# Designing a nanobody against holo-[acyl-carrier-protein] synthase

The target is holo-[acyl-carrier-protein] synthase from Anaerolineae.

Target sequence: MVLGVGIDIVEIKEIADSIQNEAFLRRVFTHAELKAVERYRNKAEHLAGKFAAKEAFMKAIGAGIQQEVWFTQIEVLSDESGKPHIHASGEAEKRMKETNAAQIHVSISHAGDVAVAVVILDR

Starting nanobody, numbered sequentially like the target: QVKLQESGGGLVQPGESLTLSCAVSVRRISLFNLGWYRQAPGKQREMVASIALMIRTTYLDSVKGRFTVSRDNTKNTVKLQMNSLKPEDTAIYYCNAIRFKSKDTVSYWGQGTQVTVSS

The predicted pose of the binder on its target:
Amino acid sequence: MVLGVGIDIVEIKEIADSIQNEAFLRRVFTHAELKAVERYRNKAEHLAGKFAAKEAFMKAIGAGIQQEVWFTQIEVLSDESGKPHIHASGEAEKRMKETNAAQIHVSISHAGDVAVAVVILDR
Amino acid sequence: QVKLQESGGGLVQPGESLTLSCAVSVRRISLFNLGWYRQAPGKQREMVASIALMIRTTYLDSVKGRFTVSRDNTKNTVKLQMNSLKPEDTAIYYCNAIRFKSKDTVSYWGQGTQVTVSS
Repeated sequence: MVLGVGIDIVEIKEIADSIQNEAFLRRVFTHAELKAVERYRNKAEHLAGKFAAKEAFMKAIGAGIQQEVWFTQIEVLSDESGKPHIHASGEAEKRMKETNAAQIHVSISHAGDVAVAVVILDR
Repeated sequence: QVKLQESGGGLVQPGESLTLSCAVSVRRISLFNLGWYRQAPGKQREMVASIALMIRTTYLDSVKGRFTVSRDNTKNTVKLQMNSLKPEDTAIYYCNAIRFKSKDTVSYWGQGTQVTVSS
């Protein structure tokens, strides 16, 4: 049973500008996420995908602003096959459970200048 | 250059509500820390409400429970819902946006909108 859906599209260039700022980088991405992109020469593209996934997750758990939810509480990492997964912690996890969701599905794609992510919350 | 334009101010009676809106001339406001500040005559400008990178909200203690800040990424607007207004809320309200870029943190301000709560 689908309990929430979120989609986000972000311009890679805007993320590329923002990730040059260390405060933005540390406030938005976990250490594991930053480490996971070290091997790519197109780091901004991959981080833009993770950013879009975090925003899509926020949209999926509800409209508006969620107090005390941090971007780092929405961790986006890939498994061995390259499939992305979201691990929610802290307030992000609490808000997800308030929707009665048990599973988080995420898909990320890049095309040209943009990254897109979709998140589905499922029972 | 980022431009901020406030609207929605006016004259109201105590206990009434107003909604302030701020249009932000950027492609995506979710990359900004956003806030509302106010300044009454003879007083320093004070933070009323803020949204840190679209997620965390912070409020001035005297407005908690009465004011709600929110954003609309589709319209690139930030709003302040002001309920149960009191004469002490009378001030010019300013929209503020802060962008983290490279080595810079850049702050942008609107021109302000007057809110007057009659006594």

Every structure and outcome here is a computed prediction, not a laboratory measurement.

## Trial 1

Problem: In the binder's CDR1, R27 forms a salt bridge with target E11. In CDR2, I55 rests against target V69, W70 and F71. What do R27M and I55L do together?

Solution: Predicted binding is about unchanged, and the starting design remains the running best. M27 only grazes target E14, while L55 touches target V69 and bonds backbone to backbone with E68. Gains and losses may cancel.

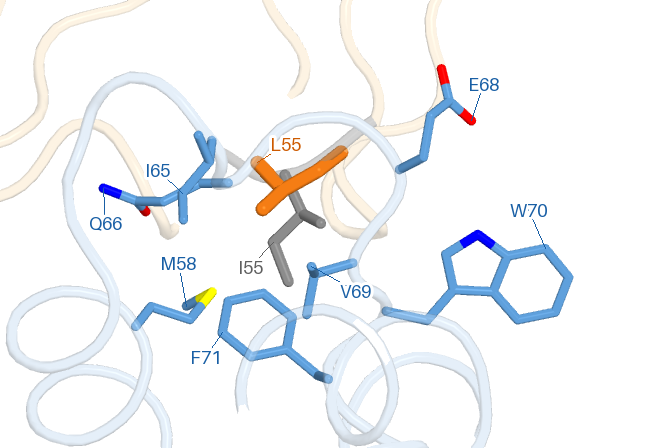
Mutation I55L near target E68, V69, W70 and F71, with the old side chain gray, the new one orange and the target blue. Each close-up shows one of several predicted models, with close polar atoms joined by dashes; some don't hold up in repeat predictions, and the text doesn't count them.

## Trial 2

Problem: Binder I55 lies against target V69, W70 and F71, and F100 in CDR3 touches target N21. How do I55Y and F100Y fare?

Solution: The predicted effect is positive, giving a new running best. Y55 meets target M58, Q66 and Q67 and hydrogen-bonds to Q66 and the V69 backbone. Y100 spreads over target N21, A23, F24 and R27, with hydrogen bonds to R27 and S18. Tyrosine plausibly suits these partly polar surfaces, though either mutation could be responsible.

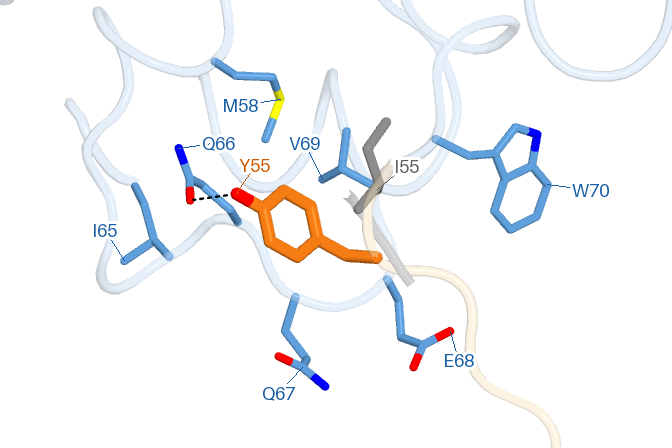
Mutation I55Y beside target M58, Q66, Q67 and V69.

## Trial 3

Problem: Binder Y55 contacts target M58, Q66, Q67 and V69, while T57 hydrogen-bonds to target E68. What follows from Y55S and T57I?

Solution: The pair is expected to help and is carried forward. S55 touches target W70, I57 leans on target Q67, and binder L53 regains target R27 while leaving F71. The loop may settle better this way, but the contacts offer no clear explanation.

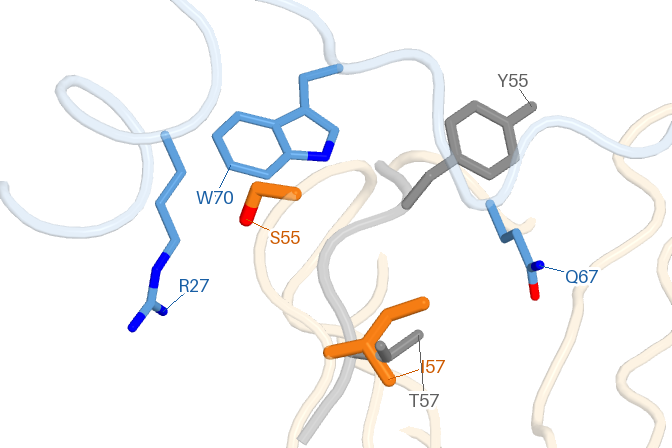
Mutations Y55S and T57I near target R27, Q67 and W70, with the old binder overlaid on the new pose.

## Trial 4

Problem: Binder M54 in CDR2 sits against target M58 and F71, and its backbone hydrogen-bonds with that of F71. What does M54V do?

Solution: It is predicted to diminish binding, so M54 stays. V54 still touches both target residues, but the backbone bond disappears. A short side chain branching close to the backbone may fit this site less easily.

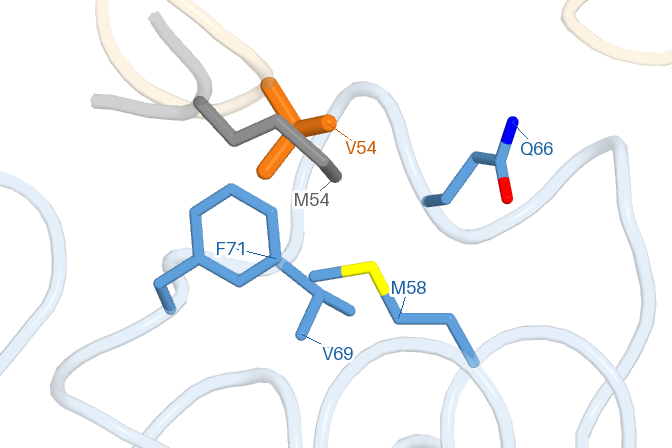
Mutation M54V beside target M58 and F71.

## Trial 5

Problem: Binder L31 in CDR1 nestles among target E14, F24 and F51. How does L31E change things?

Solution: The predicted effect is strongly negative, and the mutation is dropped. The binder can no longer be placed reliably, so its new contacts are unknown. Glutamate probably pays heavily for burying a charge against aromatic rings and near the acidic E14.

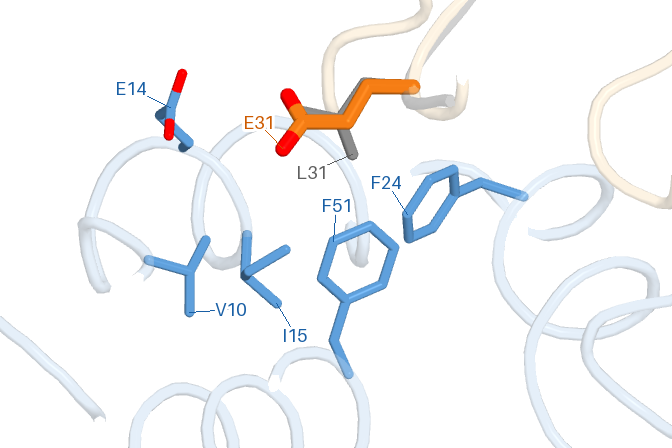
Mutation L31E near target E14, F24 and F51, overlaid on the earlier pose.

## Trial 6

Problem: Binder M54 contacts target M58 and F71, and binder R56 lies close to the like-charged target R27. What happens with M54R and R56E?

Solution: Together they are predicted to boost binding, and both join the running best. R54 keeps methionine's contacts, including the backbone bond, and adds a salt bridge to target E55. E56 pairs with target R27 and touches W70. Better charge matching is the likely reason, though the two contributions cannot be separated.

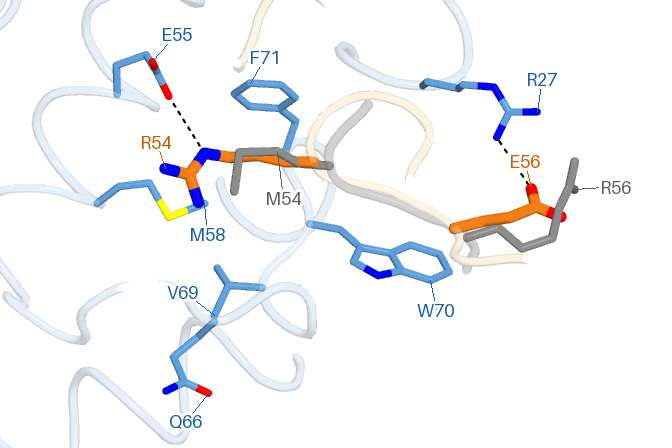
Mutations M54R and R56E among target R27, E55, M58, W70 and F71.

## Trial 7

Problem: Binder R54 bridges to target E55, lies along M58 and F71, and bonds with the F71 backbone. What is the effect of R54K?

Solution: This is expected to hurt badly, and arginine stays. K54 keeps the salt bridge and nonpolar contacts but loses the backbone bond, and binder E56 loses its bridge to target R27. Charge alone seems insufficient: arginine's broad, hydrogen-bonding tip may hold the whole loop in place.

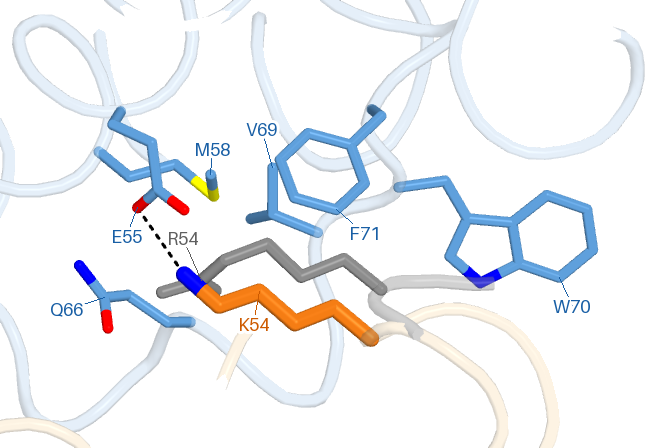
Mutation R54K beside target E55, M58 and F71.

## Trial 8

Problem: Binder R54 engages target E55, M58 and F71, while E56 pairs with target R27 and touches W70. What comes of R54W and E56I?

Solution: Predicted binding falls sharply, and neither is kept. W54 contacts target M58, W70 and F71, but I56 only brushes W70. The salt bridges and the backbone bond to F71 are gone, and hydrophobic bulk apparently cannot replace them.

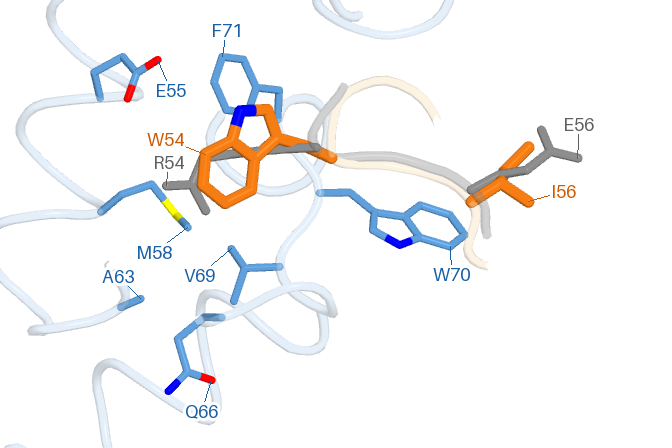
Mutations R54W and E56I near target E55, M58, W70 and F71.

## Trial 9

Problem: Binder L31 sits among target E14, F24 and F51, and R54 reaches target E55, M58 and F71. How do L31K and R54L fare?

Solution: The pair is expected to hurt severely and is discarded. No dependable binding pose emerges. Lysine may bury a charge against the target's phenylalanines, while leucine lacks arginine's polar tip, and either could account for the loss.

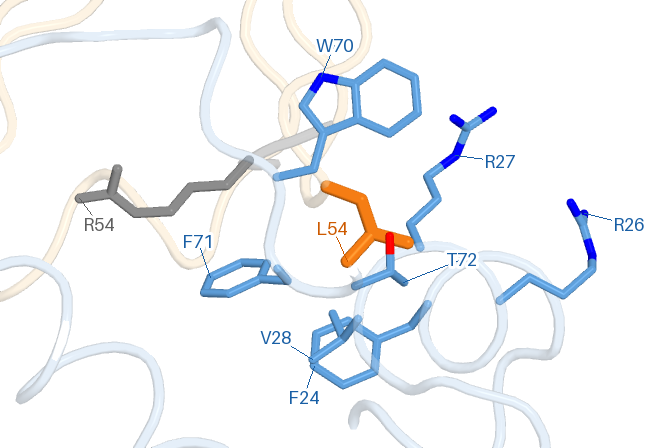
Mutation R54L near target R27, W70 and F71, overlaid on the earlier pose.

## Trial 10

Problem: In CDR3, binder S102 makes backbone hydrogen bonds with target D17 and N21. What does S102T do?

Solution: The predicted effect is negative, so the running best stands. T102 keeps the bond to target D17 but lets go of N21. Threonine's branching may shift the backbone out of line.

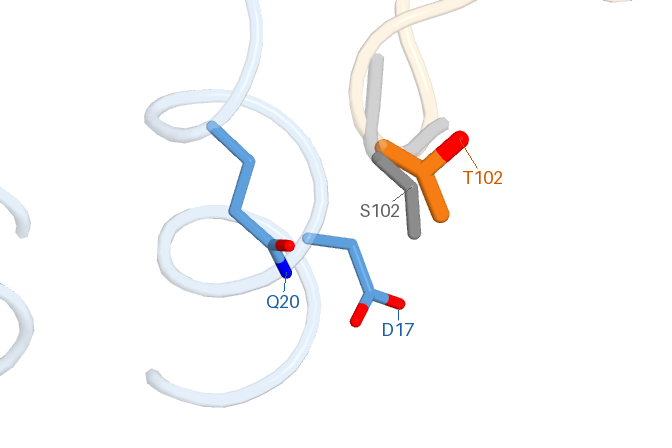
Mutation S102T near target D17 and Q20.

## Trial 11

Problem: Binder L31 touches target E14, F24 and F51, and L53 in CDR2 touches target F24, R27 and F71. What results from L31I and L53F?

Solution: They are predicted to diminish binding greatly and are not adopted. I31 retains target F24 and F51, and F53 keeps leucine's partners. However, binder S55 loses its hydrogen bond to target W70, and I57 leaves target Q67. The larger ring may displace CDR2, but this trial does not isolate it.

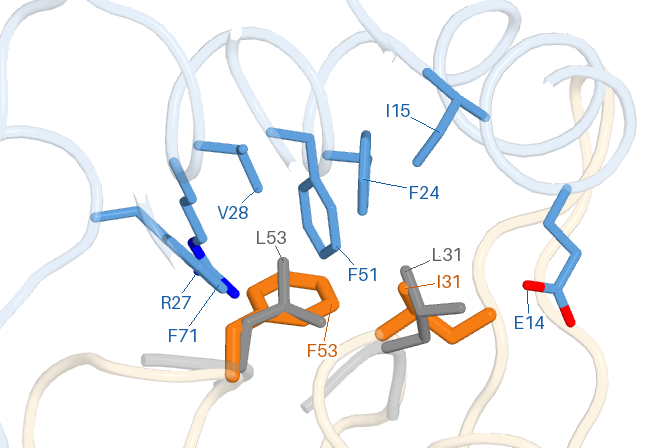
Mutations L31I and L53F among target E14, F24, R27, F51 and F71.

## Trial 12

Problem: Binder L53 rests on target F24, R27 and F71, next to R54 with its links to target E55, M58 and F71. What about L53I with R54G?

Solution: This combination is expected to hurt and is set aside. I53 retains only target F24, and G54 makes just glancing contacts. Losing arginine's salt bridge and much of the local packing probably explains the decline.

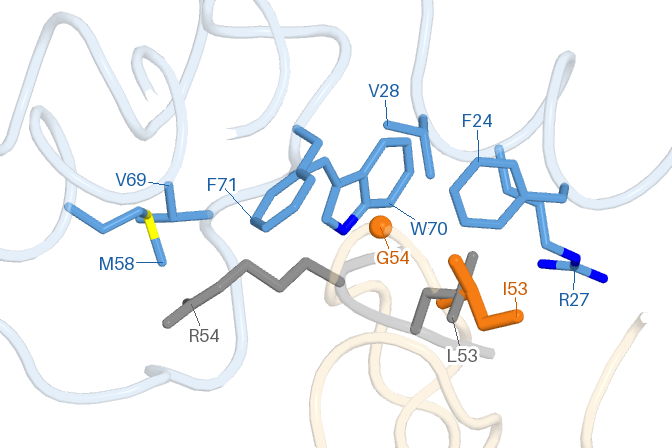
Mutations L53I and R54G near target F24, R27, M58 and F71.

## Trial 13

Problem: Binder A52 in CDR2 touches target R27. How does A52V affect the interface?

Solution: It is predicted to boost binding and becomes the running best. V52 touches the same arginine, and its extra carbons may fit more snugly against that long side chain. Binder S102 also adds a backbone hydrogen bond to target N21.

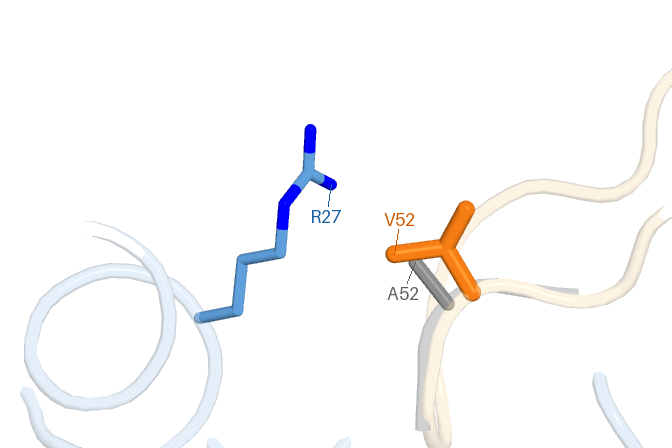
Mutation A52V beside target R27.

## Trial 14

Problem: Binder V52 now lies against target R27. What happens with V52S?

Solution: The predicted effect is strongly negative, and valine stays. S52 holds no lasting contact with the target, binder R54 loses its packing against target F71, and framework N73 loses its backbone bond to target G64. With alanine and valine both touching target R27, nonpolar contact here appears to steady the pose.

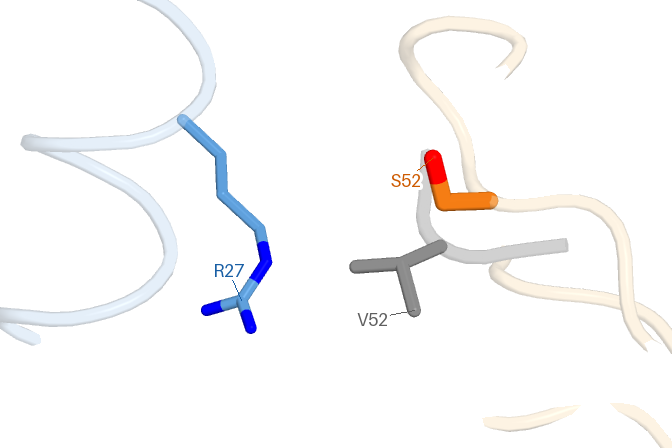
Mutation V52S beside target R27.

## Trial 15

Problem: Binder L31 contacts target E14, F24 and F51, and S102 bonds through its backbone to target D17 and N21. What do L31I and S102R do together?

Solution: They are expected to help, and both enter the running best. I31 keeps target F24 and F51. R102 trades serine's bonds for contact with target Q20, while binder K101 engages target D17 and N21, and Y100 settles against target S18. The rearranged CDR3 may supply the gain, though neither mutation is tested alone. Isoleucine seems tolerated, which casts more suspicion on L53F in trial 11.

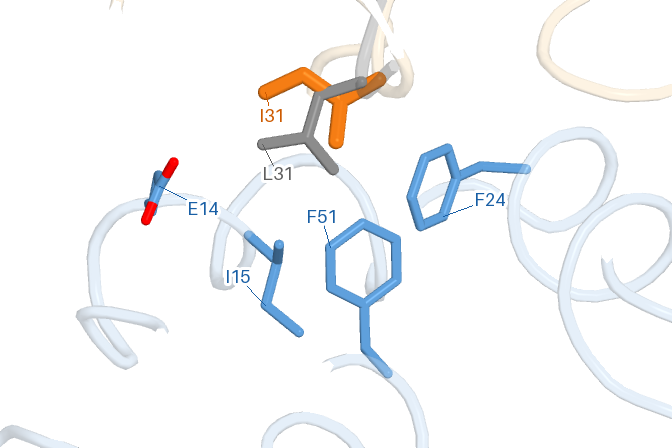
Mutation L31I beside target E14, F24 and F51.

## Trial 16

Problem: Binder R28 in CDR1 forms salt bridges with target D8, E14 and E55, bonds to the I9 backbone and touches F51. Binder I57 touches target Q67. How do R28Y and I57V fare?

Solution: Predicted binding weakens, and neither is kept. Y28 hydrogen-bonds to target D8 and touches V10 and F51, while V57 still meets target Q67. A neutral ring probably serves this acidic cluster less well, although CDR2 also loses hydrogen bonds and I57V may contribute.

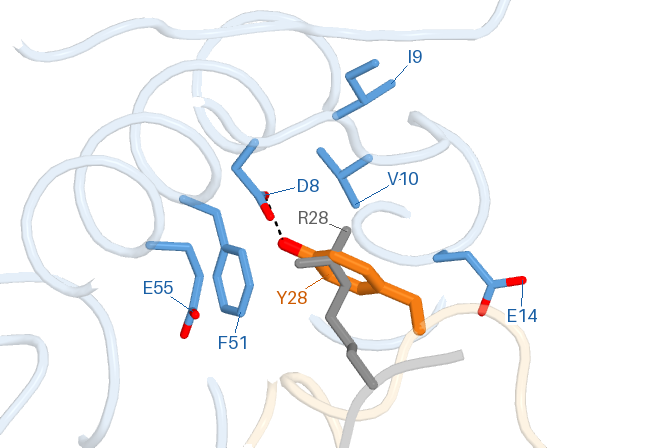
Mutation R28Y among target D8, I9, V10, E14, F51 and E55.

## Trial 17

Problem: In CDR3, binder K101 forms a salt bridge with target D17, and both K101 and D104 bond through their backbones to target N21. What follows from K101T and D104G?

Solution: The predicted effect is neutral, leaving the running best in place. T101 and G104 keep the backbone bonds, which need no particular side chain. The bridge to target D17 goes, perhaps offset as binder R102 moves against D17 and R54 regains target E55.

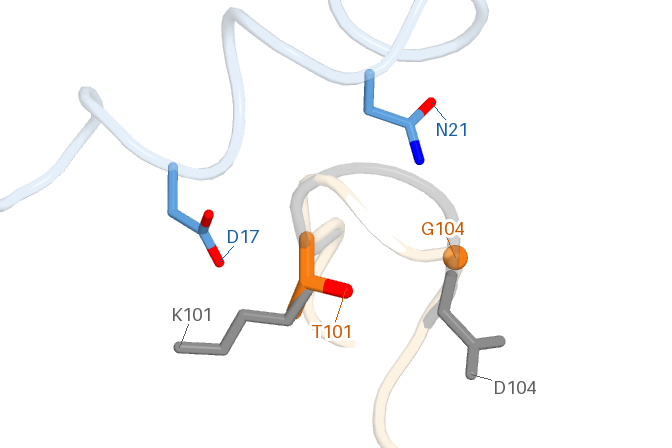
Mutations K101T and D104G near target D17 and N21.

## What this target wants from a binder

The best design overall comes from trial 15 and carries L31I, A52V, M54R, I55S, R56E, T57I, F100Y and S102R. It is predicted to bind far better than the starting nanobody, with a confidently modelled interface.

Final sequence: QVKLQESGGGLVQPGESLTLSCAVSVRRISIFNLGWYRQAPGKQREMVASIVLRSEITYLDSVKGRFTVSRDNTKNTVKLQMNSLKPEDTAIYYCNAIRYKRKDTVSYWGQGTQVTVSS

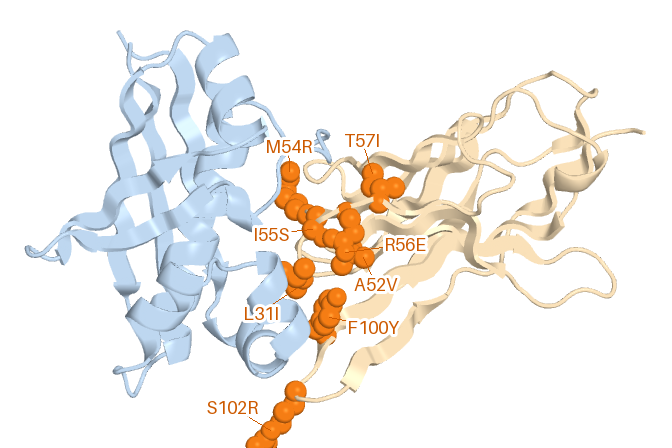
The final complex, with the target pale blue, the binder pale orange and side chains that differ from the start as orange spheres.

In CDR1, the predictions favor arginine at 28 for the target's acidic D8, E14 and E55, and leucine or isoleucine at 31 against target F24 and F51.

In CDR2, they favor V52, L53 and an acidic E56 around target R27, with S55 and I57 near target W70 and Q67. Arginine is preferred at 54, where in the final model it lies along target M58 and F71 and hydrogen-bonds to the backbone of A63, Q66 and V69.

In CDR3, they favor Y100 across target S18, N21, A23 and F24, with R102 beside target Q20. Positions 101 and 104 seem more forgiving. Many of these preferences rest on paired mutations, so individual credit is uncertain.

The predictions argue against a charge at 31, serine at 52, threonine at 102 and replacing R54, even with lysine. More tentatively, they disfavor an aromatic ring at 28 or 53.